A binder at this site faces two chemical demands at once: it must cover greasy leucine, isoleucine and valine side chains while accommodating the negatively charged aspartates and glutamates around them. The target is a polyketide cyclase/dehydrase/lipid transport protein from Pseudomonadota, possibly a single domain of it, and the binder is a 115-residue nanobody. All structures and binding effects described here are computed predictions, not measurements.

Target sequence: MSAWSKSYSHDIEAESSVVWSVLIDTATWKDWNAGVKSIQIEGDFIAGTHFAMELPDGDIIHSKLVSVVAQQRFTDESKLGETIIQVEHRIEPIAENKTRVIYAIDVRGPESQVIGEAVSEDFPSVMENLGKYIAHKRN

Starting nanobody: QLQLVESGGGLVQAGGSMRLSCAASRNGNLAYMGWHRQAPGKQRELVAKILLGDITYADSVKGRFTISRDNTKNTVYLQMNSLKVEDTAVYYCAARTMSQEDYYWGQGTQVTVSS

Backbone model:
């Protein structure tokens, strides 16, 4: 079984509770994540909830929340063929008005490296734009 | 700059087989790799695609065509079996990243199926 993982971090000038509130508000994702054209979540933001994420060209990725730890992290999982993709989104308060966001991707199964690189290539810009979105929202 | 180069097209009798190849000029962290075709006087249509590992086929080719890729060669393949005259078209390779709306396209390769 092939496996591939990588993590990325970005520091945002905001309180961790503010960062968390935006991260779990899927209605905002299209506004700061260029990989999301639209999103349909099938319930509350809790473990077990499914969502469908529309990519910019109209393709749909189906995912499930497999873990949600309030104010700390959540992990989603997508099954694409025999390959399983998990992305953990974690926050760590590092100062009063500074929060570290970590995206950790874990891919298991066929073509794990190719798929993982394709999914995660924009994570740095996604996290940077999350910071910009929060900054503009608080203005 | 990503370039896609198709090869393997040509003339084949109905009922025959053909394999198309599409080589990418470099690793491009491609979320999408696929084949489209355009018959004379018709719009370009999807034939088969790989999105992150999830494979989709057009109804008209299910069971006859197989898409695959070789990551060591940055190449995607289309194995076409049980070919029909209506499969005659220019076949185009397409690719894109996760966040792109627009595709990179190859120049196309002609497939002609004779009765």
């Amino acid at each position: 079984m092939s496996a591939w993982s990588k993590s990325y971090s970005h520091d945002i000038e905001a309180e961790s509770s503010v960062v968390w509130s935006v991260l779990i508000d899927t209605a905002t994702w299209k506004d700061w994540n260029a990989g999301v054209k639209s999103i349909q979540i099938e319930g509350d933001f809790i473990a077990g909830t499914h969502f469908a994420m529309e990519l910019p060209d109209g393709d749909i990725i189906h995912s499930k929340l497999v873990s949600v730890v309030a104010q700390q992290r959540f992990t989603d999982e997508s099954k694409l063929g025999e390959t399983i993709i998990q992305v953990e989104h974690r926050i760590e308060p590092i100062a009063e008005n500074k929060t570290r966001v970590i995206y950790a991707i874990d891919v298991r199964g066929p073509e794990s490296q190719v798929i993982g690189e394709a999914v995660s290539e924009d994570f740095p810009s996604v996290m940077e734009n999350l910071g910009k979105y929060i900054a503009h929202k608080r203005n | 700059q990503l370039q896609l180069v198709e090869s393997g097209g040509g003339l084949v009798q109905a009922g025959g087989s053909m394999r198309l190849s599409c080589a990418a000029s470099r690793n491009g962290n491609l979320a999408y790799m696929g084949w489209h075709r355009q018959a004379p006087g018709k719009q370009r249509e999807l034939v088969a695609k790989i999105l992150l590992g999830d494979i989709t086929y057009a109804d008209s080719v299910k069971g006859r065509f197989t898409i695959s890729r070789d990551n060591t060669k940055n190449t995607v393949y289309l194995q076409m079996n049980s070919l029909k005259v209506e499969d005659t078209a220019v076949y185009y390779c397409a690719a894109r990243t996760m966040s792109q709306e627009d595709y990179y396209w190859g120049q196309g390769t002609q497939v002609t199926v004779s009765s």

Residues are numbered sequentially along each chain, not by an antibody scheme. At the start, the binder's CDR2 loop sets L51 and L52 against the target's hydrophobic residues. Binder K49 and R96, the latter in CDR3, meet an acidic target patch formed by D57 and D59. N29 in CDR1 hydrogen-bonds to target E121, while framework residues R69 and N71 engage target E111. Each step alters the parent, meaning the best design so far.

## Step 1: L30M

What happens when a CDR1 leucine becomes a more flexible methionine?

Result: L30M ranks higher and becomes the parent. Both side chains only graze A118 on a target helix, so the contacts do not explain the gain.

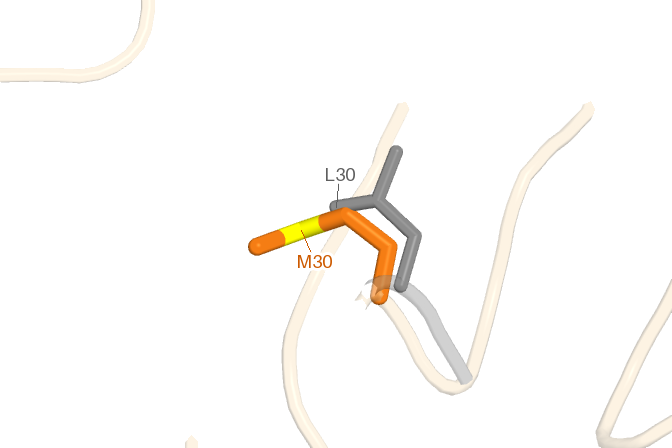
L30M, with no target residue near enough to draw; close-ups show the old side chain in gray, the new in orange and target residues in blue. Throughout, dashed lines are the polar contacts of just the one model drawn; only those that persist from model to model count as bonds in the text.

## Step 2: K49E, L52I, Q100Y

How do K49E and L52I in CDR2 fare alongside Q100Y in CDR3?

Result: The variant ranks far lower. The nanobody adopts a different pose, with E49 pairing with target R90 where K49 paired with D59. Position 52 leaves target I61, L80 and V119 for S5, K6 and S7, and position 100 also moves. Reversing a charge beside an aspartate plausibly disfavors the original pose, though no change is tested alone.

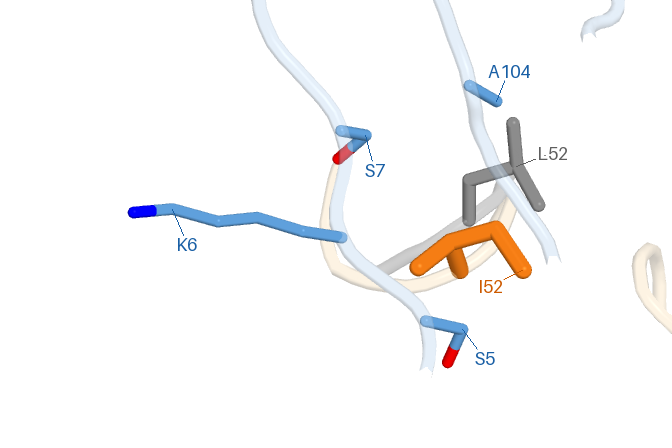
L52I near target S5, K6 and S7, with the old binder laid onto the variant's pose.

## Step 3: S99Y

What follows when a small CDR3 serine becomes tyrosine?

Result: S99Y ranks lower. Serine rests against target A34, whereas tyrosine reaches G35, L55, V119, E121 and D122 and hydrogen-bonds to the V119 backbone. Elsewhere, binder M98 gains contacts, L52 trades target V119 for I115, and N29 and L51 lose some packing. In this parent, the rearrangement may cost more than the ring adds.

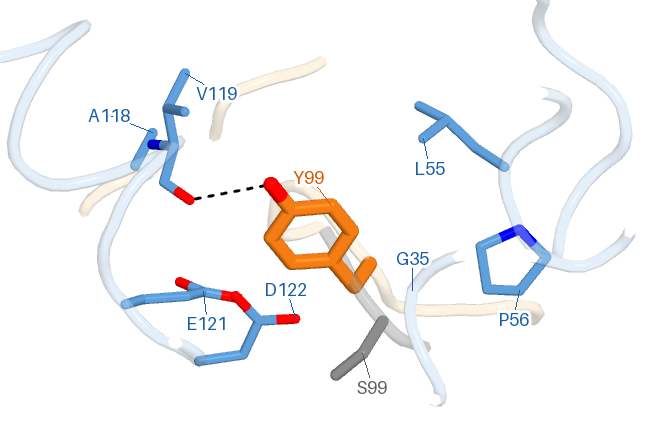
S99Y among target G35, L55, V119, E121 and D122.

## Step 4: R96Y

How does the design respond to tyrosine in place of a CDR3 arginine?

Result: R96Y ranks far lower. The parent's arginine forms salt bridges with target D57 and D59, which a neutral ring cannot reproduce. The variant has no reliable predicted placement, suggesting that these charge pairs help anchor the nanobody.

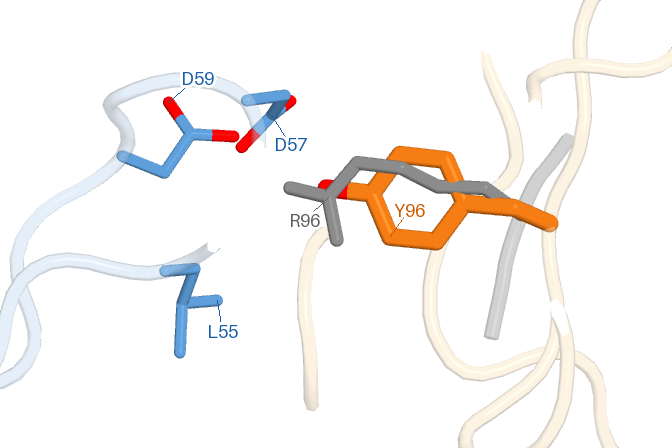
R96Y laid onto the parent's pose, beside target L55, D57 and D59.

## Step 5: Y103K

What does exchanging a CDR3 tyrosine for lysine do?

Result: Y103K ranks higher and is carried forward. A salt bridge to target D57 replaces the tyrosine's hydrogen bond and packing there, and a positive charge probably suits this acidic loop better. Other contacts shift too: binder L52 gains target I115 and binder D54 hydrogen-bonds to the G81 backbone, while L51 and M98 lose some packing.

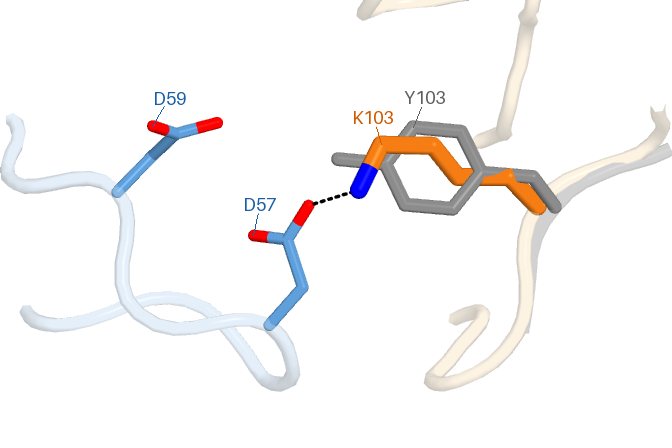
Y103K beside target D57 and D59.

## Step 6: M33T, L51F, S99T

Where does a design land with M33T, L51F and S99T, one change in each CDR?

Result: It ranks lower than the parent. F51 adds contact with target I61, T99 adds G35 and hydrogen bonds to D122, and position 33 still has no steady partner. Among other shifts, binder N29 moves from target E121 to E117 and V114, and L52 loses I115. The losses may outweigh the additions, but no single change can be blamed.

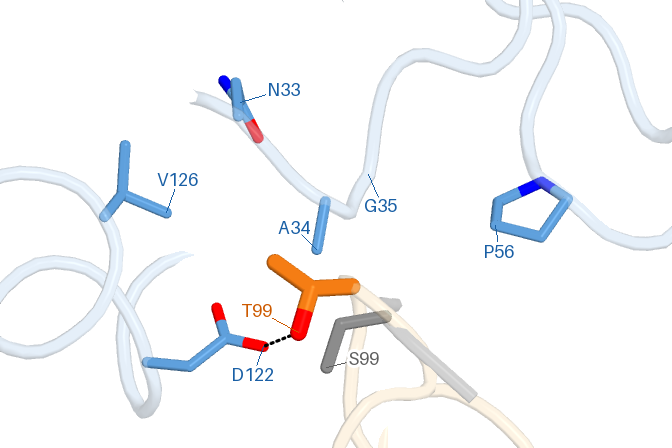
S99T near target A34, G35 and D122.

## Step 7: Y32A

What is the effect of trimming a CDR1 tyrosine to alanine?

Result: Y32A ranks far lower. The tyrosine only brushes target D59, and alanine makes no lasting contact, so direct contacts hardly account for so large a drop. The ring may help support the neighboring binder loops.

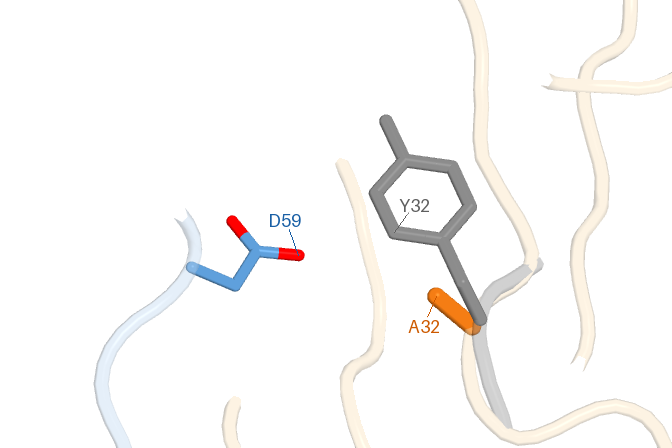
Y32A beside target D59.

## Step 8: D54G

How does replacing a CDR2 aspartate with glycine play out?

Result: With D54G, the design ranks far lower. The aspartate lies against target L80 and hydrogen-bonds to the G81 backbone, while glycine scarcely reaches either. Lost contacts and a floppier loop are both plausible causes. Even on an acidic target, an acidic binder residue can suit its local surroundings.

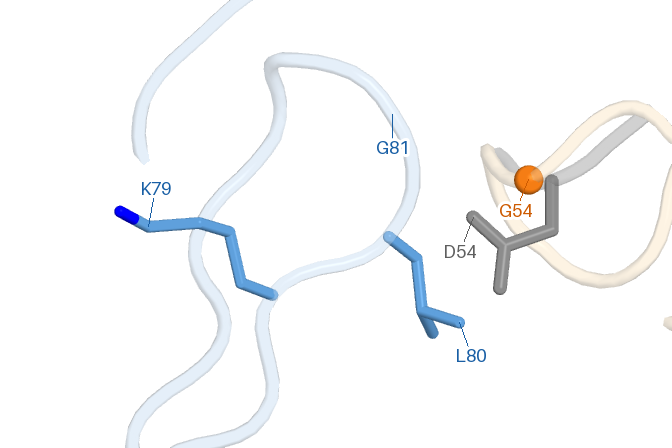
D54G near target K79, L80 and G81.

## Step 9: M30F, M33Q, S99Y

What happens when S99Y is combined with M30F and M33Q in CDR1?

Result: The combination ranks higher, and all three changes enter the parent. F30, like methionine, only grazes target A118, and position 33 still lacks a steady contact. Y99 keeps the serine's contact with target A34, adds E121 and D122, and hydrogen-bonds to E121. Binder M98 regains target L55, while D54 loses its bond to G81.

The tyrosine sits differently than in step 3, where it ranks lower as a lone change to an earlier parent. Its effect may depend on context, and the gain cannot be assigned to any one change.

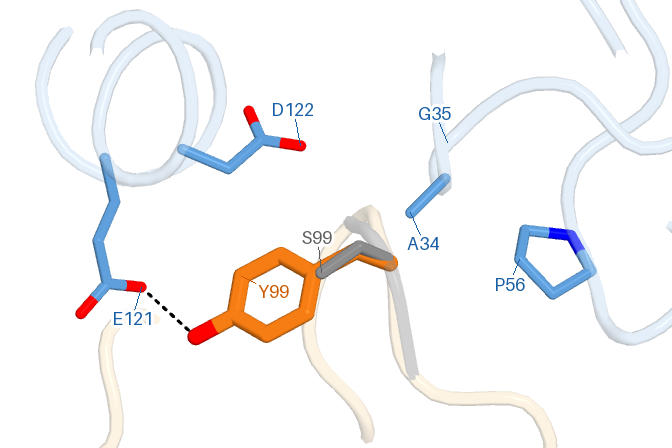
S99Y near target A34, E121 and D122.

## Step 10: N29A, L52Y, Y99H

How does the trio N29A, L52Y and Y99H, spanning all three CDRs, compare?

Result: This variant ranks far lower and cannot be placed on the target with confidence. In the parent, N29 and Y99 both hydrogen-bond to target E121, and L52 nestles among L80, I115 and V119. Disturbing those bonds, or crowding that hydrophobic patch with a larger, more polar ring, could be responsible.

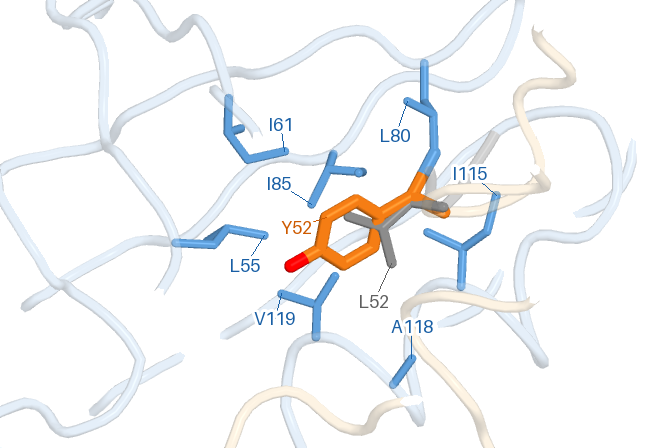
L52Y among target L80, I85, I115 and V119.

## Step 11: R96S

What comes of shortening the CDR3 arginine to serine?

Result: R96S ranks far lower. Serine has neither the reach nor the charge for arginine's salt bridge to target D57, and the pose becomes uncertain. Since a large and a small neutral replacement both fare poorly, charge probably matters here more than bulk alone.

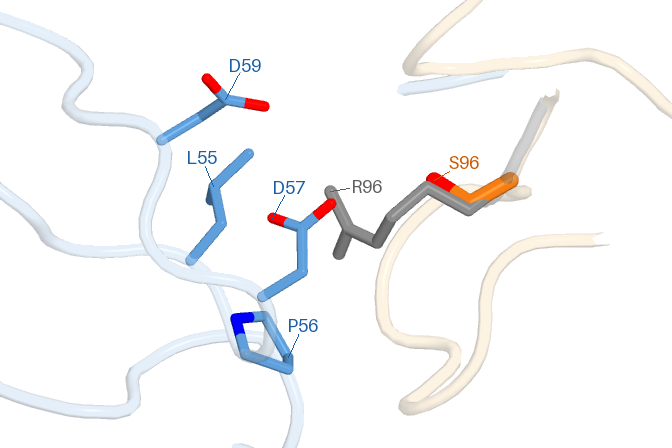
R96S laid onto the parent's pose, near target D57 and D59.

## Step 12: Y99N

How does asparagine compare with tyrosine at CDR3 position 99?

Result: Y99N ranks about the same, and the parent keeps tyrosine. Asparagine still touches target A34 and hydrogen-bonds to D122 instead of E121, while binder M98 loses target L55. One polar contact seems to substitute for another, so the ring appears dispensable in this parent.

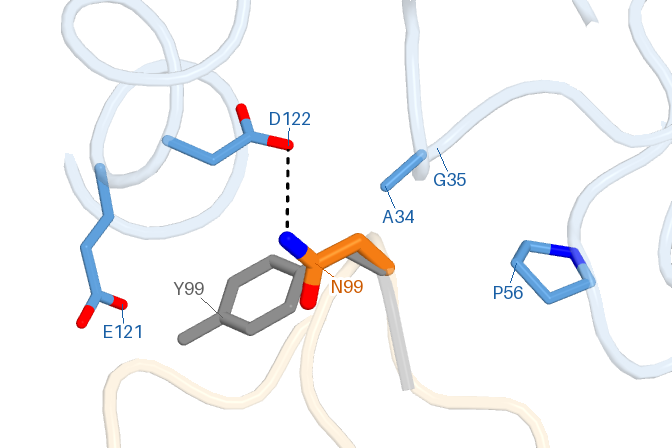
Y99N beside target A34, E121 and D122.

## Step 13: N29H, L52W, M98I

What do N29H in CDR1, L52W in CDR2 and M98I in CDR3 do together?

Result: Together they rank far lower, leaving no dependable pose. The changes affect N29's bond to target E121, L52's hydrophobic seat and M98's contact with target L55 and I61. Tryptophan may be too bulky, but as in step 10, positions 29 and 52 change together and their effects cannot be separated.

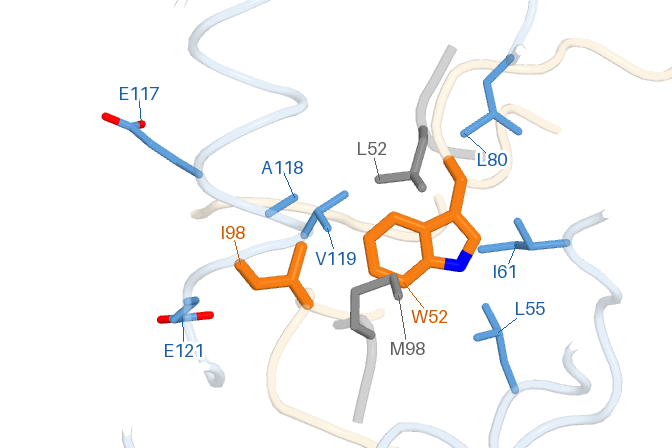
L52W and M98I laid onto the parent's pose, near target L55, I61, L80 and V119.

## Step 14: R96H, Y99N, K103E

Where do three CDR3 changes, R96H, Y99N and K103E, leave the design?

Result: It ranks far lower, and its placement is unresolved. The parent's R96 and K103 both form salt bridges with target D57. Histidine is mostly neutral, and glutamate should repel that aspartate. Because Y99N alone makes little difference, the charge changes are the likelier cause.

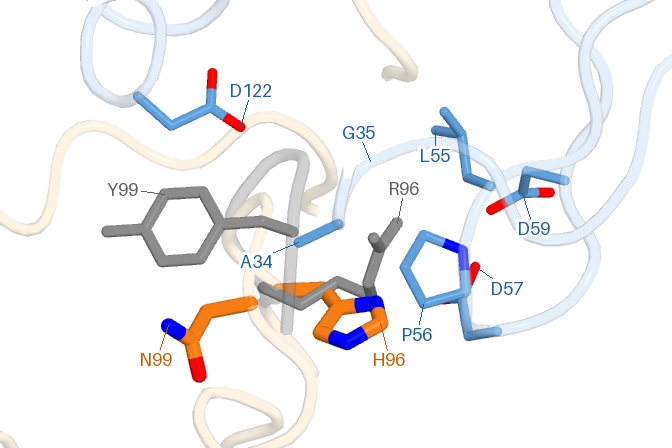
Y99N and R96H laid onto the parent's pose, near target A34, D57, D59 and D122.

## Step 15: G28R, A31Y, L51D

What follows from G28R and A31Y in CDR1, plus L51D in CDR2?

Result: The set ranks far lower, and no trustworthy pose emerges. The parent's small G28 and A31 skim target E121 and A118, respectively, and L51 leans on D59. Larger residues may crowd the target helix, and D51 would put like charges together, but neither explanation is isolated.

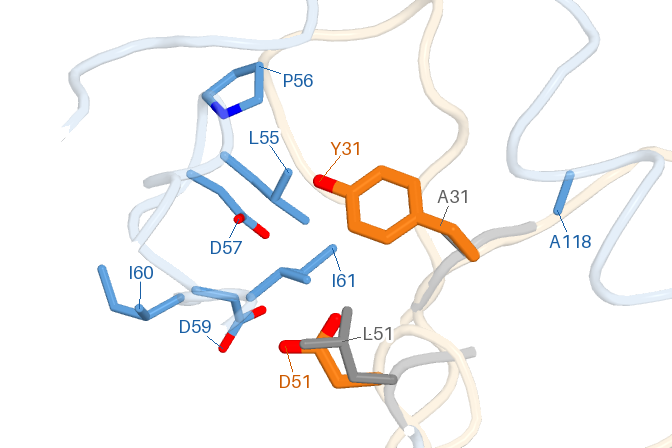
L51D and A31Y laid onto the parent's pose, near target L55, D59, I61 and A118.

## Step 16: E101Q

What happens when a CDR3 glutamate becomes a neutral glutamine?

Result: E101Q ranks roughly level with the parent and is not kept. Glutamate lightly touches target P56 and D57, while glutamine settles against P56. The charge seems to matter little at this edge of the interface.

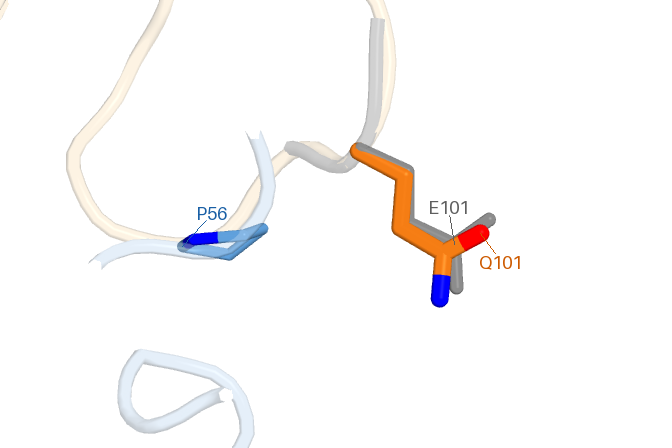
E101Q beside target P56.

## What this target wants

The best design comes from step 9. It carries L30F, M33Q, S99Y and Y103K relative to the start, ranks far higher, and has a confidently predicted interface.

Final nanobody: QLQLVESGGGLVQAGGSMRLSCAASRNGNFAYQGWHRQAPGKQRELVAKILLGDITYADSVKGRFTISRDNTKNTVYLQMNSLKVEDTAVYYCAARTMYQEDKYWGQGTQVTVSS

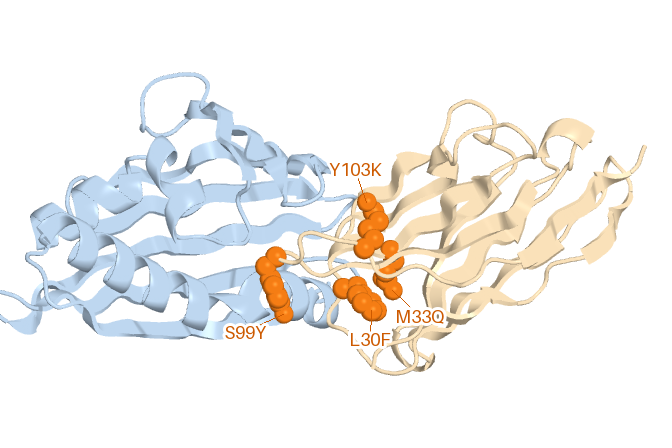
The final complex, with the target pale blue, the binder pale orange and side chains that differ from the start as orange spheres.

The predictions favor positive side chains facing the target's acidic patch: binder R96 and K103 at D57, with K49 at D59. They also favor keeping binder Y32 near target D59 and binder D54 against target L80. The best model covers the hydrophobic surface with L52 and M98, keeps L51 beside target D59, and holds target E111 through R69 and N71, though none of these is tested alone. Along the target helix, binder N29 and either tyrosine or asparagine at 99 supply hydrogen bonds to E121 or D122.

The predictions disfavor neutral replacements for R96 and stripping the side chains at 32 or 54. Combinations that put acids at 49, 51 or 103, or large aromatic rings at 52, also rank far lower, although the individual changes remain suspects rather than proven causes.